Side-chain changes in a nanobody against a BlaI/MecI/CopY family regulator

The target is a BlaI/MecI/CopY family transcriptional regulator from Eubacteriales.

Target sequence: MKNFEKRLPDAELEIMKVIWHNECPISTSEVKRIIDEESNAARTQQTVQTLINRLIAKEYIAKDKRGKEYIYTPLVAEKDYVEFESERFLRKMHGNSITNLMRALFDSKKISDEDISELEKMFKEKRK

Starting nanobody, numbered sequentially along the chain: EVQLVESGGGLVQAGGSLRLSCVASGIDLSLSAMAWYRQPPGNERDWVATITIYGTWYADSVKGRFTVSRDNAKNTLYLQMNSLEPEDTATYYCWDYRSEIWGQGTLVTVSS

Computed backbone of the complex, before any changes:
Amino acid sequence: MKNFEKRLPDAELEIMKVIWHNECPISTSEVKRIIDEESNAARTQQTVQTLINRLIAKEYIAKDKRGKEYIYTPLVAEKDYVEFESERFLRKMHGNSITNLMRALFDSKKISDEDISELEKMFKEKRK
Amino acid sequence: EVQLVESGGGLVQAGGSLRLSCVASGIDLSLSAMAWYRQPPGNERDWVATITIYGTWYADSVKGRFTVSRDNAKNTLYLQMNSLEPEDTATYYCWDYRSEIWGQGTLVTVSS
């Protein structure tokens, strides 16, 4: 079980998302290739490796050796991390008030009509 | 302290099957990430399979033939090996990612 204490820095989260959203096991070079395709700013092989090493040290990914190359698999599910981040954000920014968060999103017009429909459906299912 | 003990190796004909066991002590296997590795004669250890609470992953050379699983009640990791080939001949090791501990290994010999 991962003990989350702090959010991942954005650069590390970018790497972690590549690992979560692609077929594993995945190599350093494949991670770099995908980052270069999906990002406006290219990262060097050395930078990608440094970020991967930080994720290993934080126990977010496992490193294995296949022949002469290193490969990586996730040790943390994206769902668990997202739940942690959501709880952390709610606590830090909204005083653990879901209604406060929802009000802020409604006021900023960040919630579409489709989002509202999905939320109504979800609420009806939870109230059964 | 963490200890891993592999067993179940032996001599088997090509096309045969074998199940390896790795009994763990000092860790709770239900919460652990574990791997199987193998070391063919005269070669380095090479990754075979990984199991976490979220899923399993396999080396291309063993996909569809090998299955990693665990029995949490027995605190035991398994490697079911089917359709064995002479190239699968190796000493097989289990590995715990957190403690970074290897077992002693169990030898599998696949004859043609």

All structures and outcomes here are computed rather than measured, so each verdict rests on how a modelled interface is rated and not on an experiment.

The first variant pairs L31P in CDR1 with R98F in CDR3, and it scores far below the starting design. No reliable complex emerges. In the parent sequence, the binder's Leu31 only grazes the target's Met1, while Arg98 forms a salt bridge with the target's Glu59. Phenylalanine cannot supply that charge, and proline restricts the loop backbone, so either mutation could be responsible.

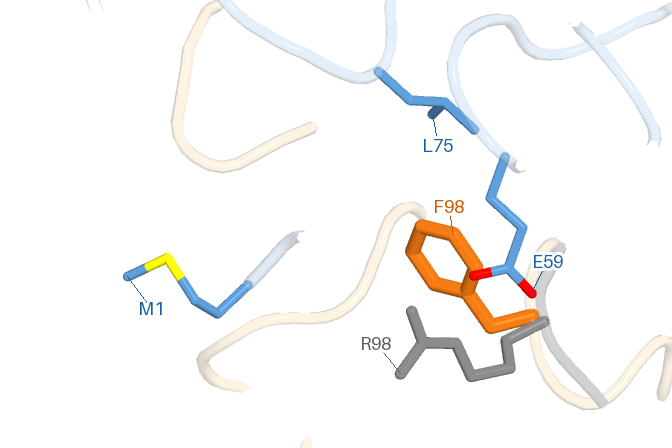
R98F, laid onto the parent pose near the target's Met1, Glu59 and Leu75, with the old side chain gray, the new one orange and target residues blue. The close-ups each come from a single predicted structure, whose polar contacts are dashed; the text follows the consensus of the predictions, so the two can differ.

Y54F and W57Y, both in CDR2, are predicted to diminish binding. Tyr54 lies against the target's Leu75, Val76 and Ala77 and hydrogen bonds to its Asp80. Phe54 still covers much of this loop but has no hydroxyl for the bond. Trp57 spans the target's Cys24, Pro25, Thr73 and Pro74, whereas the smaller Tyr57 loses both prolines. Both losses may contribute, and the parent sequence stands.

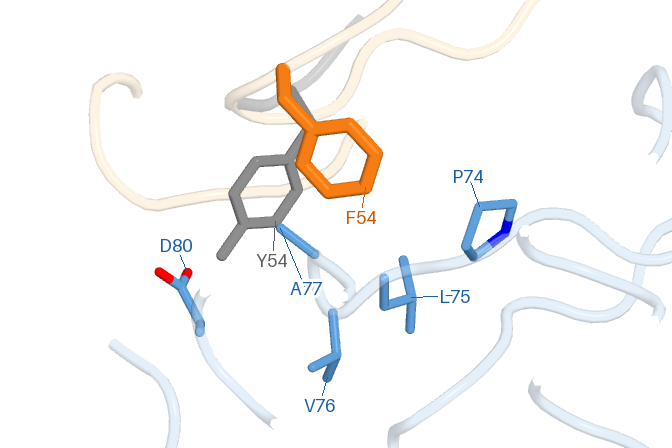
Y54F beside the target's Pro74, Leu75, Val76, Ala77 and Asp80.

With Y54F and R98Y together, the predicted effect is strongly negative. The model finds no convincing placement for the binder. Phe54 was compatible with a bound complex in the previous variant, so suspicion falls on position 98, where a neutral ring replaces the charged partner of the target's Glu59.

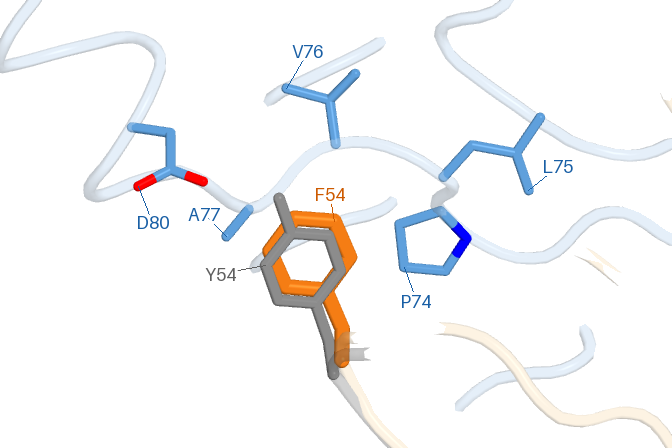
Y54F, laid onto the parent pose by the target's Pro74 to Ala77 and Asp80.

A35H in CDR1, combined with R98K, is predicted to be severely damaging. The binding arrangement becomes too uncertain to read. Lysine keeps the positive charge that faces the target's Glu59, although with less reach than arginine. Ala35 sits at the margin of the target's Asp64, and a histidine ring may not fit in that space.

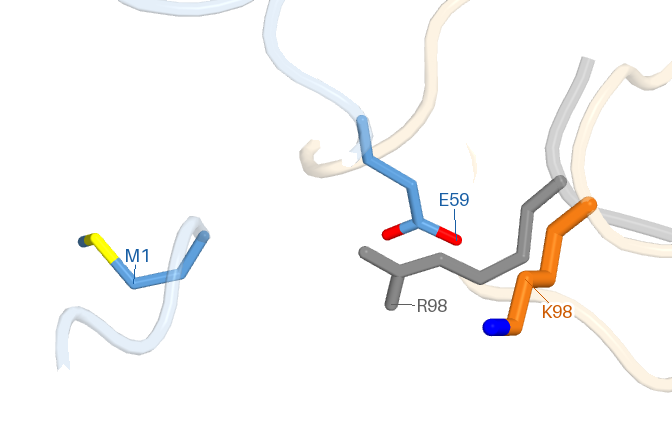
R98K, laid onto the parent pose near the target's Met1 and Glu59.

The CDR1 mutations L31I and A33V score far below the parent sequence. No dependable complex is predicted, and the old contacts do not explain why: Leu31 merely brushes the target's Met1, and Ala33 its Leu75. Both replacements branch next to the backbone, which might disturb the shape of the loop.

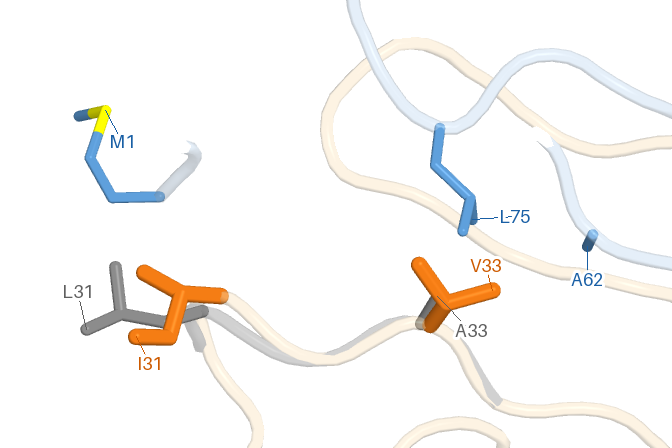
A33V and L31I, laid onto the parent pose near the target's Met1, Ala62 and Leu75.

Y54A and T56I, both in CDR2, are predicted to be advantageous. Ala54 gives up the hydrogen bond to the target's Asp80 and rests against its Pro74 and Ala77. The binder's Thr52 now hydrogen bonds to the backbone of the target's Pro74 and packs against its Leu75. Position 56 has no consistent contact before or after. Removing the ring may let CDR2 settle closer, though an indirect effect of Ile56 is also possible. Both mutations enter the parent sequence.

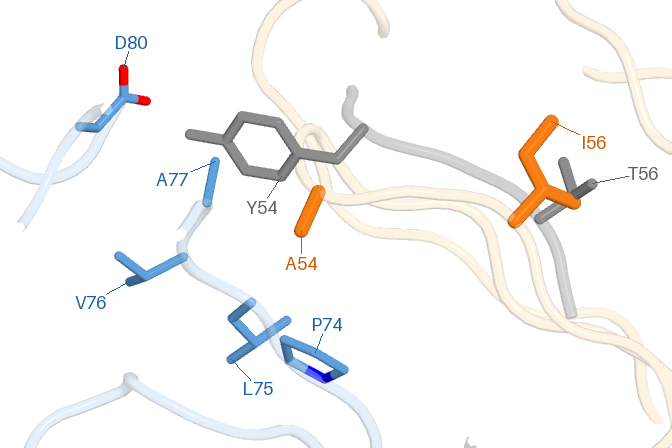
Y54A and T56I, with the target's Pro74 to Ala77 and Asp80.

W57L with Y97L in CDR3 is predicted to diminish binding sharply. The binder no longer has a well-defined position. In the parent sequence, Trp57 covers the target's Cys24, Thr73 and Pro74, while Tyr97 lies on its Ala62 and Asp64 and hydrogen bonds to the aspartate. Leucine remains hydrophobic but offers neither a broad, flat face nor a hydroxyl.

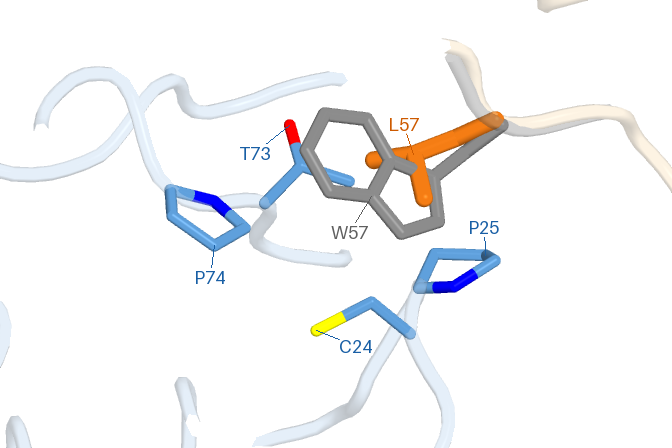
W57L, laid onto the parent pose against the target's Cys24, Pro25, Thr73 and Pro74.

For T50P and I53V in CDR2, the predicted effect is heavily negative. Thr50 hydrogen bonds to the target's Asp64, whereas Pro50 cannot and only skims its Thr73. Val53, like Ile53, makes marginal contact. Elsewhere, the binder's Tyr37 stops packing on the target's Asp64, its Asp46 loses a hydrogen bond to the target's Gly67 backbone, and its Ala54 leaves the target's Ala77. Such widespread losses suggest that proline distorts the strand leading into CDR2.

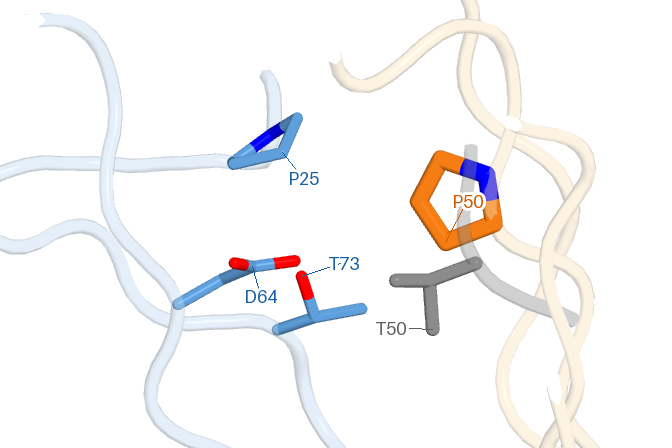
T50P among the target's Pro25, Asp64 and Thr73.

Y97S and R98K are predicted to be tolerated, scoring about level with the parent sequence. Ser97 loses the tyrosine's contacts with the target's Ala62 and Asp64, and Lys98 only approaches its Glu59 without a salt bridge. The framework's Trp47 gains packing on the target's Arg66, which may compensate. These CDR3 contacts thus appear dispensable here, pointing to A35H and W57L as the likelier problems in the earlier pairings. Neither mutation is kept.

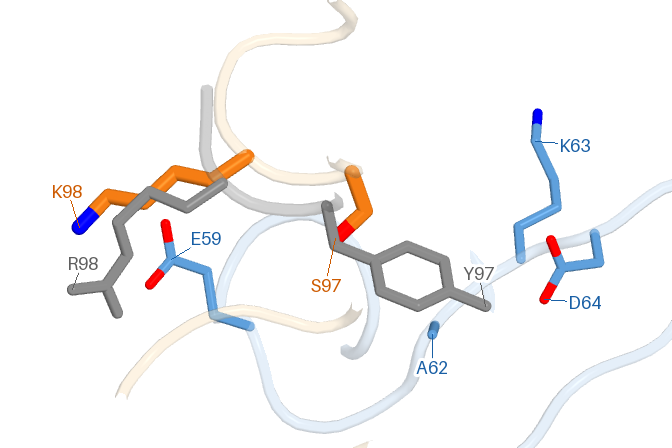
Y97S and R98K facing the target's Glu59, Ala62, Lys63 and Asp64.

A54Y with R98N scores far below the parent sequence. No credible complex is obtained. The bulky ring returns where Ala54 meets the target's Pro74 and Ala77, and the short, neutral asparagine cannot form a salt bridge with its Glu59. Since the level result with Lys98 also lacked that bridge, positive charge in this region may matter more than the exact pairing.

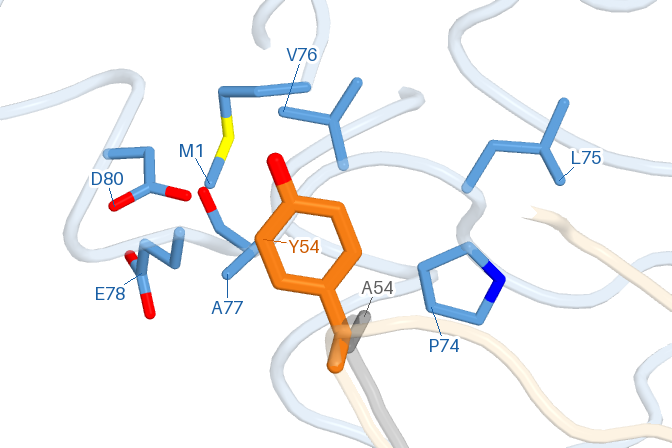
A54Y, laid onto the parent pose near the target's Pro74 to Glu78 and Asp80.

The combination of A33K and W57Q is predicted to be highly damaging. It leaves the binder without a trustworthy placement. Lysine brings a long, charged chain to a site bordering the target's hydrophobic Leu75. Glutamine substitutes a flexible polar group for the indole that covers the target's Cys24, Thr73 and Pro74. Both seem poorly matched to these largely nonpolar surfaces.

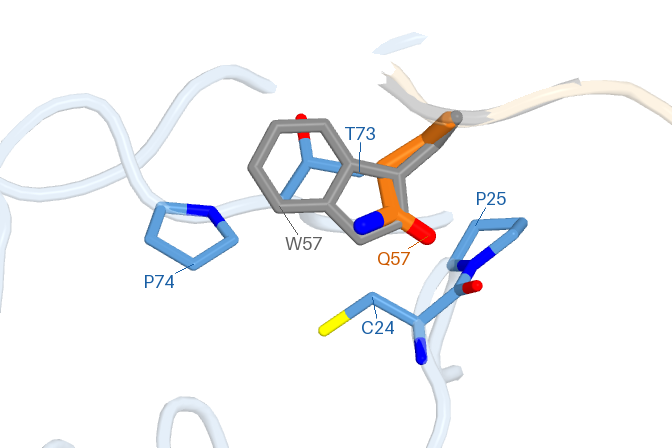
W57Q, laid onto the parent pose by the target's Cys24, Pro25, Thr73 and Pro74.

S30N in CDR1 and I53Y in CDR2 are predicted to boost binding. Ile53 scarcely reaches the target's Leu75, but Tyr53 packs against the target's Met1 and hydrogen bonds to its backbone. The binder's Thr52 also gains packing on the target's Pro74. Position 30 makes no lasting contact with either side chain, so the long, hydroxyl-tipped ring is the more plausible cause, although it is not tested alone. Both mutations join the parent sequence.

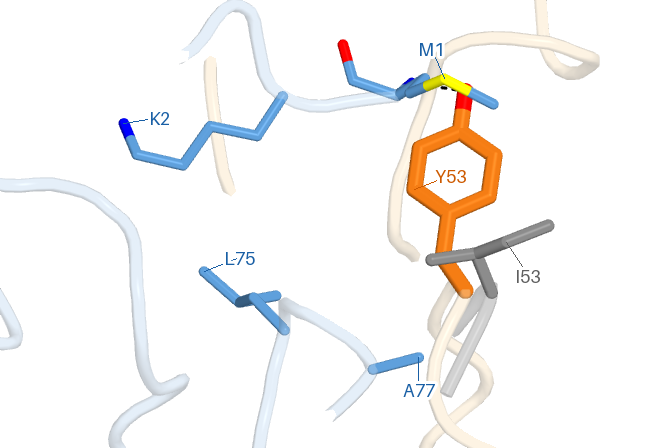
I53Y with the target's Met1, Lys2, Leu75 and Ala77.

T52G and A54Y together leave the predicted binding essentially unchanged. Gly52 loses the threonine's hydrogen bond and packing at the target's Pro74, while Tyr54 spreads across the target's Pro74 to Ala77. The binder's Ala33 and Tyr53 gain packing on the target's Leu75, and its Glu44 forms a salt bridge with the target's Lys65, but Trp57 slips off the target's Pro25. Gains and losses seem to cancel, so a large residue at 54 can be accommodated in this setting. The parent sequence is retained.

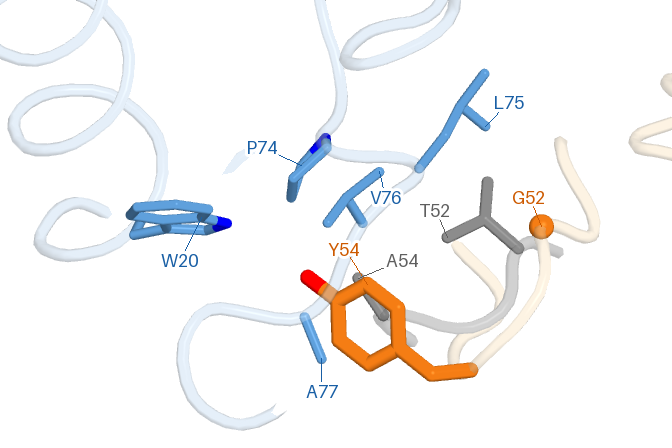
A54Y and T52G near the target's Trp20 and Pro74 to Ala77.

The variant with Y53S and W57F scores below the parent sequence. Ser53 exchanges the contacts with the target's Met1 for a hydrogen bond to the backbone of its Leu75. Phe57 holds the target's Cys24, Thr73 and Pro74 but misses Pro25. The binder's Tyr37 also loses its bond to the target's Lys65 backbone, and Thr52 its packing on the target's Pro74. The smaller side chains appear to give a looser fit.

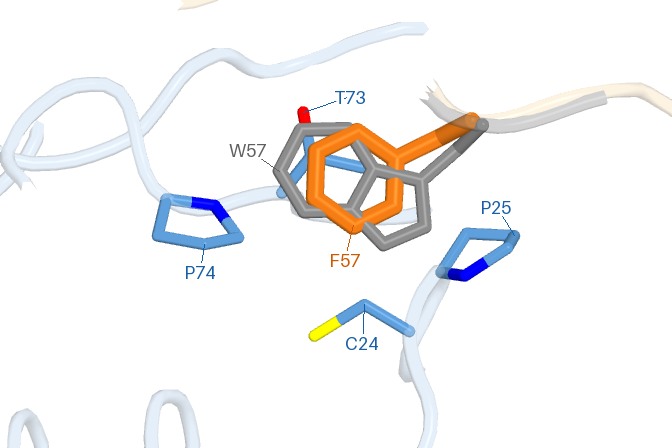
W57F against the target's Cys24, Pro25, Thr73 and Pro74.

When Y53I is paired with W57L, the predicted effect is severely negative. No clear binding mode remains. Isoleucine cannot reproduce the hydrogen bond from Tyr53 to the target's Met1, but earlier parent sequences formed complexes with it. That makes the loss of the Trp57 ring, which lies on the target's Pro25 and Pro74, the likelier main cause.

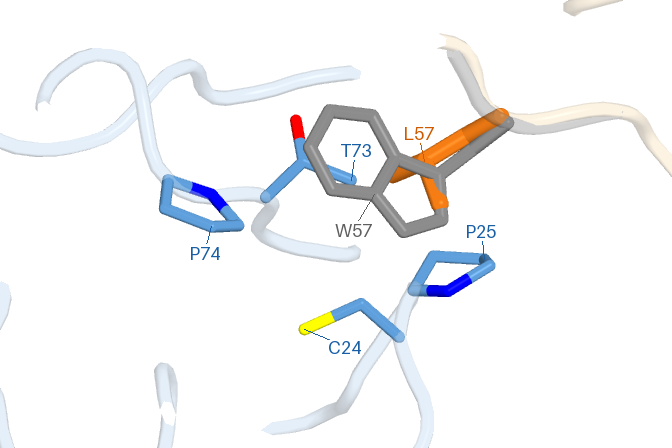
W57L, laid onto the parent pose beside the target's Cys24, Pro25, Thr73 and Pro74.

L31I and A35V in CDR1 are predicted to be very damaging. The model cannot place the binder with any assurance. Leu31 has no persistent target contact in this parent sequence, and Ala35 only edges the target's Asp64, so lost contacts do not account for the result. Crowding at position 35 or a change in loop shape is conceivable.

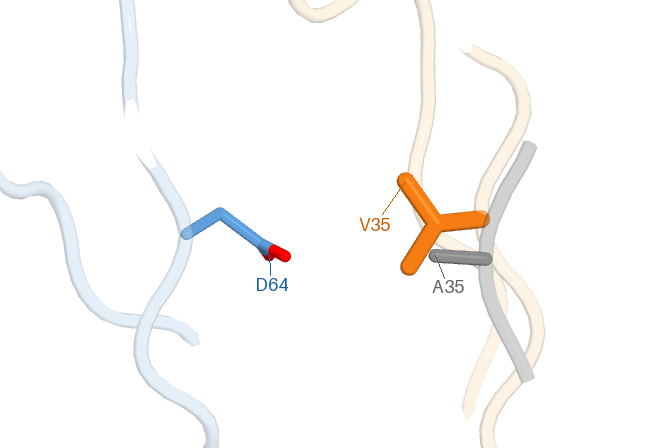
A35V next to the target's Asp64.

The best design overall carries S30N, I53Y, Y54A and T56I. It scores far above the starting nanobody, and its predicted interface is of moderate confidence.

Final sequence: EVQLVESGGGLVQAGGSLRLSCVASGIDLNLSAMAWYRQPPGNERDWVATITYAGIWYADSVKGRFTVSRDNAKNTLYLQMNSLEPEDTATYYCWDYRSEIWGQGTLVTVSS

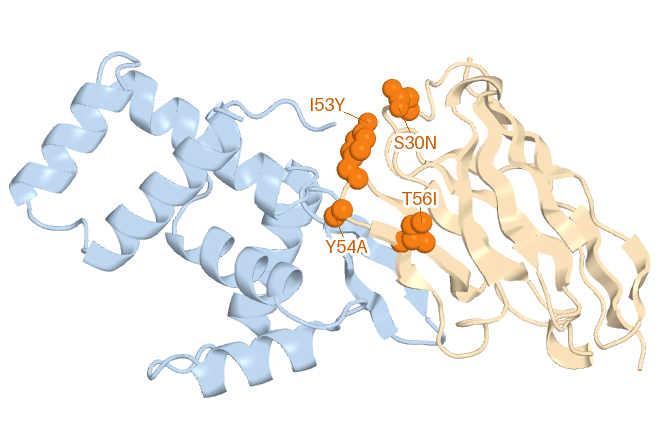
The final complex, with the target pale blue, the binder pale orange and the side chains that differ from the start as orange spheres.

Against this target, the predictions favor a binder that meets the strand around the target's Asp64 with polar groups and covers the neighboring prolines with a large ring. The binder's Tyr37, Thr50 and Tyr97 hydrogen bond to that aspartate. The framework's Tyr37, Asp46 and Trp47 bond to the target backbone at Lys65 and Gly67, with Trp47 also packing on the target's Pro25 and Ile71, although these positions were never varied. Tryptophan is preferred at binder position 57, over the target's Cys24, Pro25, Thr73 and Pro74. Variants with smaller aromatics there score lower, and those without a ring far lower.

Along the target's Pro74 to Ala77, the predictions favor threonine at binder position 52 with alanine at 54, though glycine with tyrosine does about as well. Tyrosine at 53 extends the interface to the target's Met1. Position 98 appears to want a positive charge near the target's Glu59, while Tyr97 seems replaceable by serine, at least alongside Lys98. The changes to avoid are proline at 50, neutral residues at 98, replacement of Leu31 and enlargement of Ala33 or Ala35. Because every mutation was tested with a partner, these preferences remain inferences from pairs.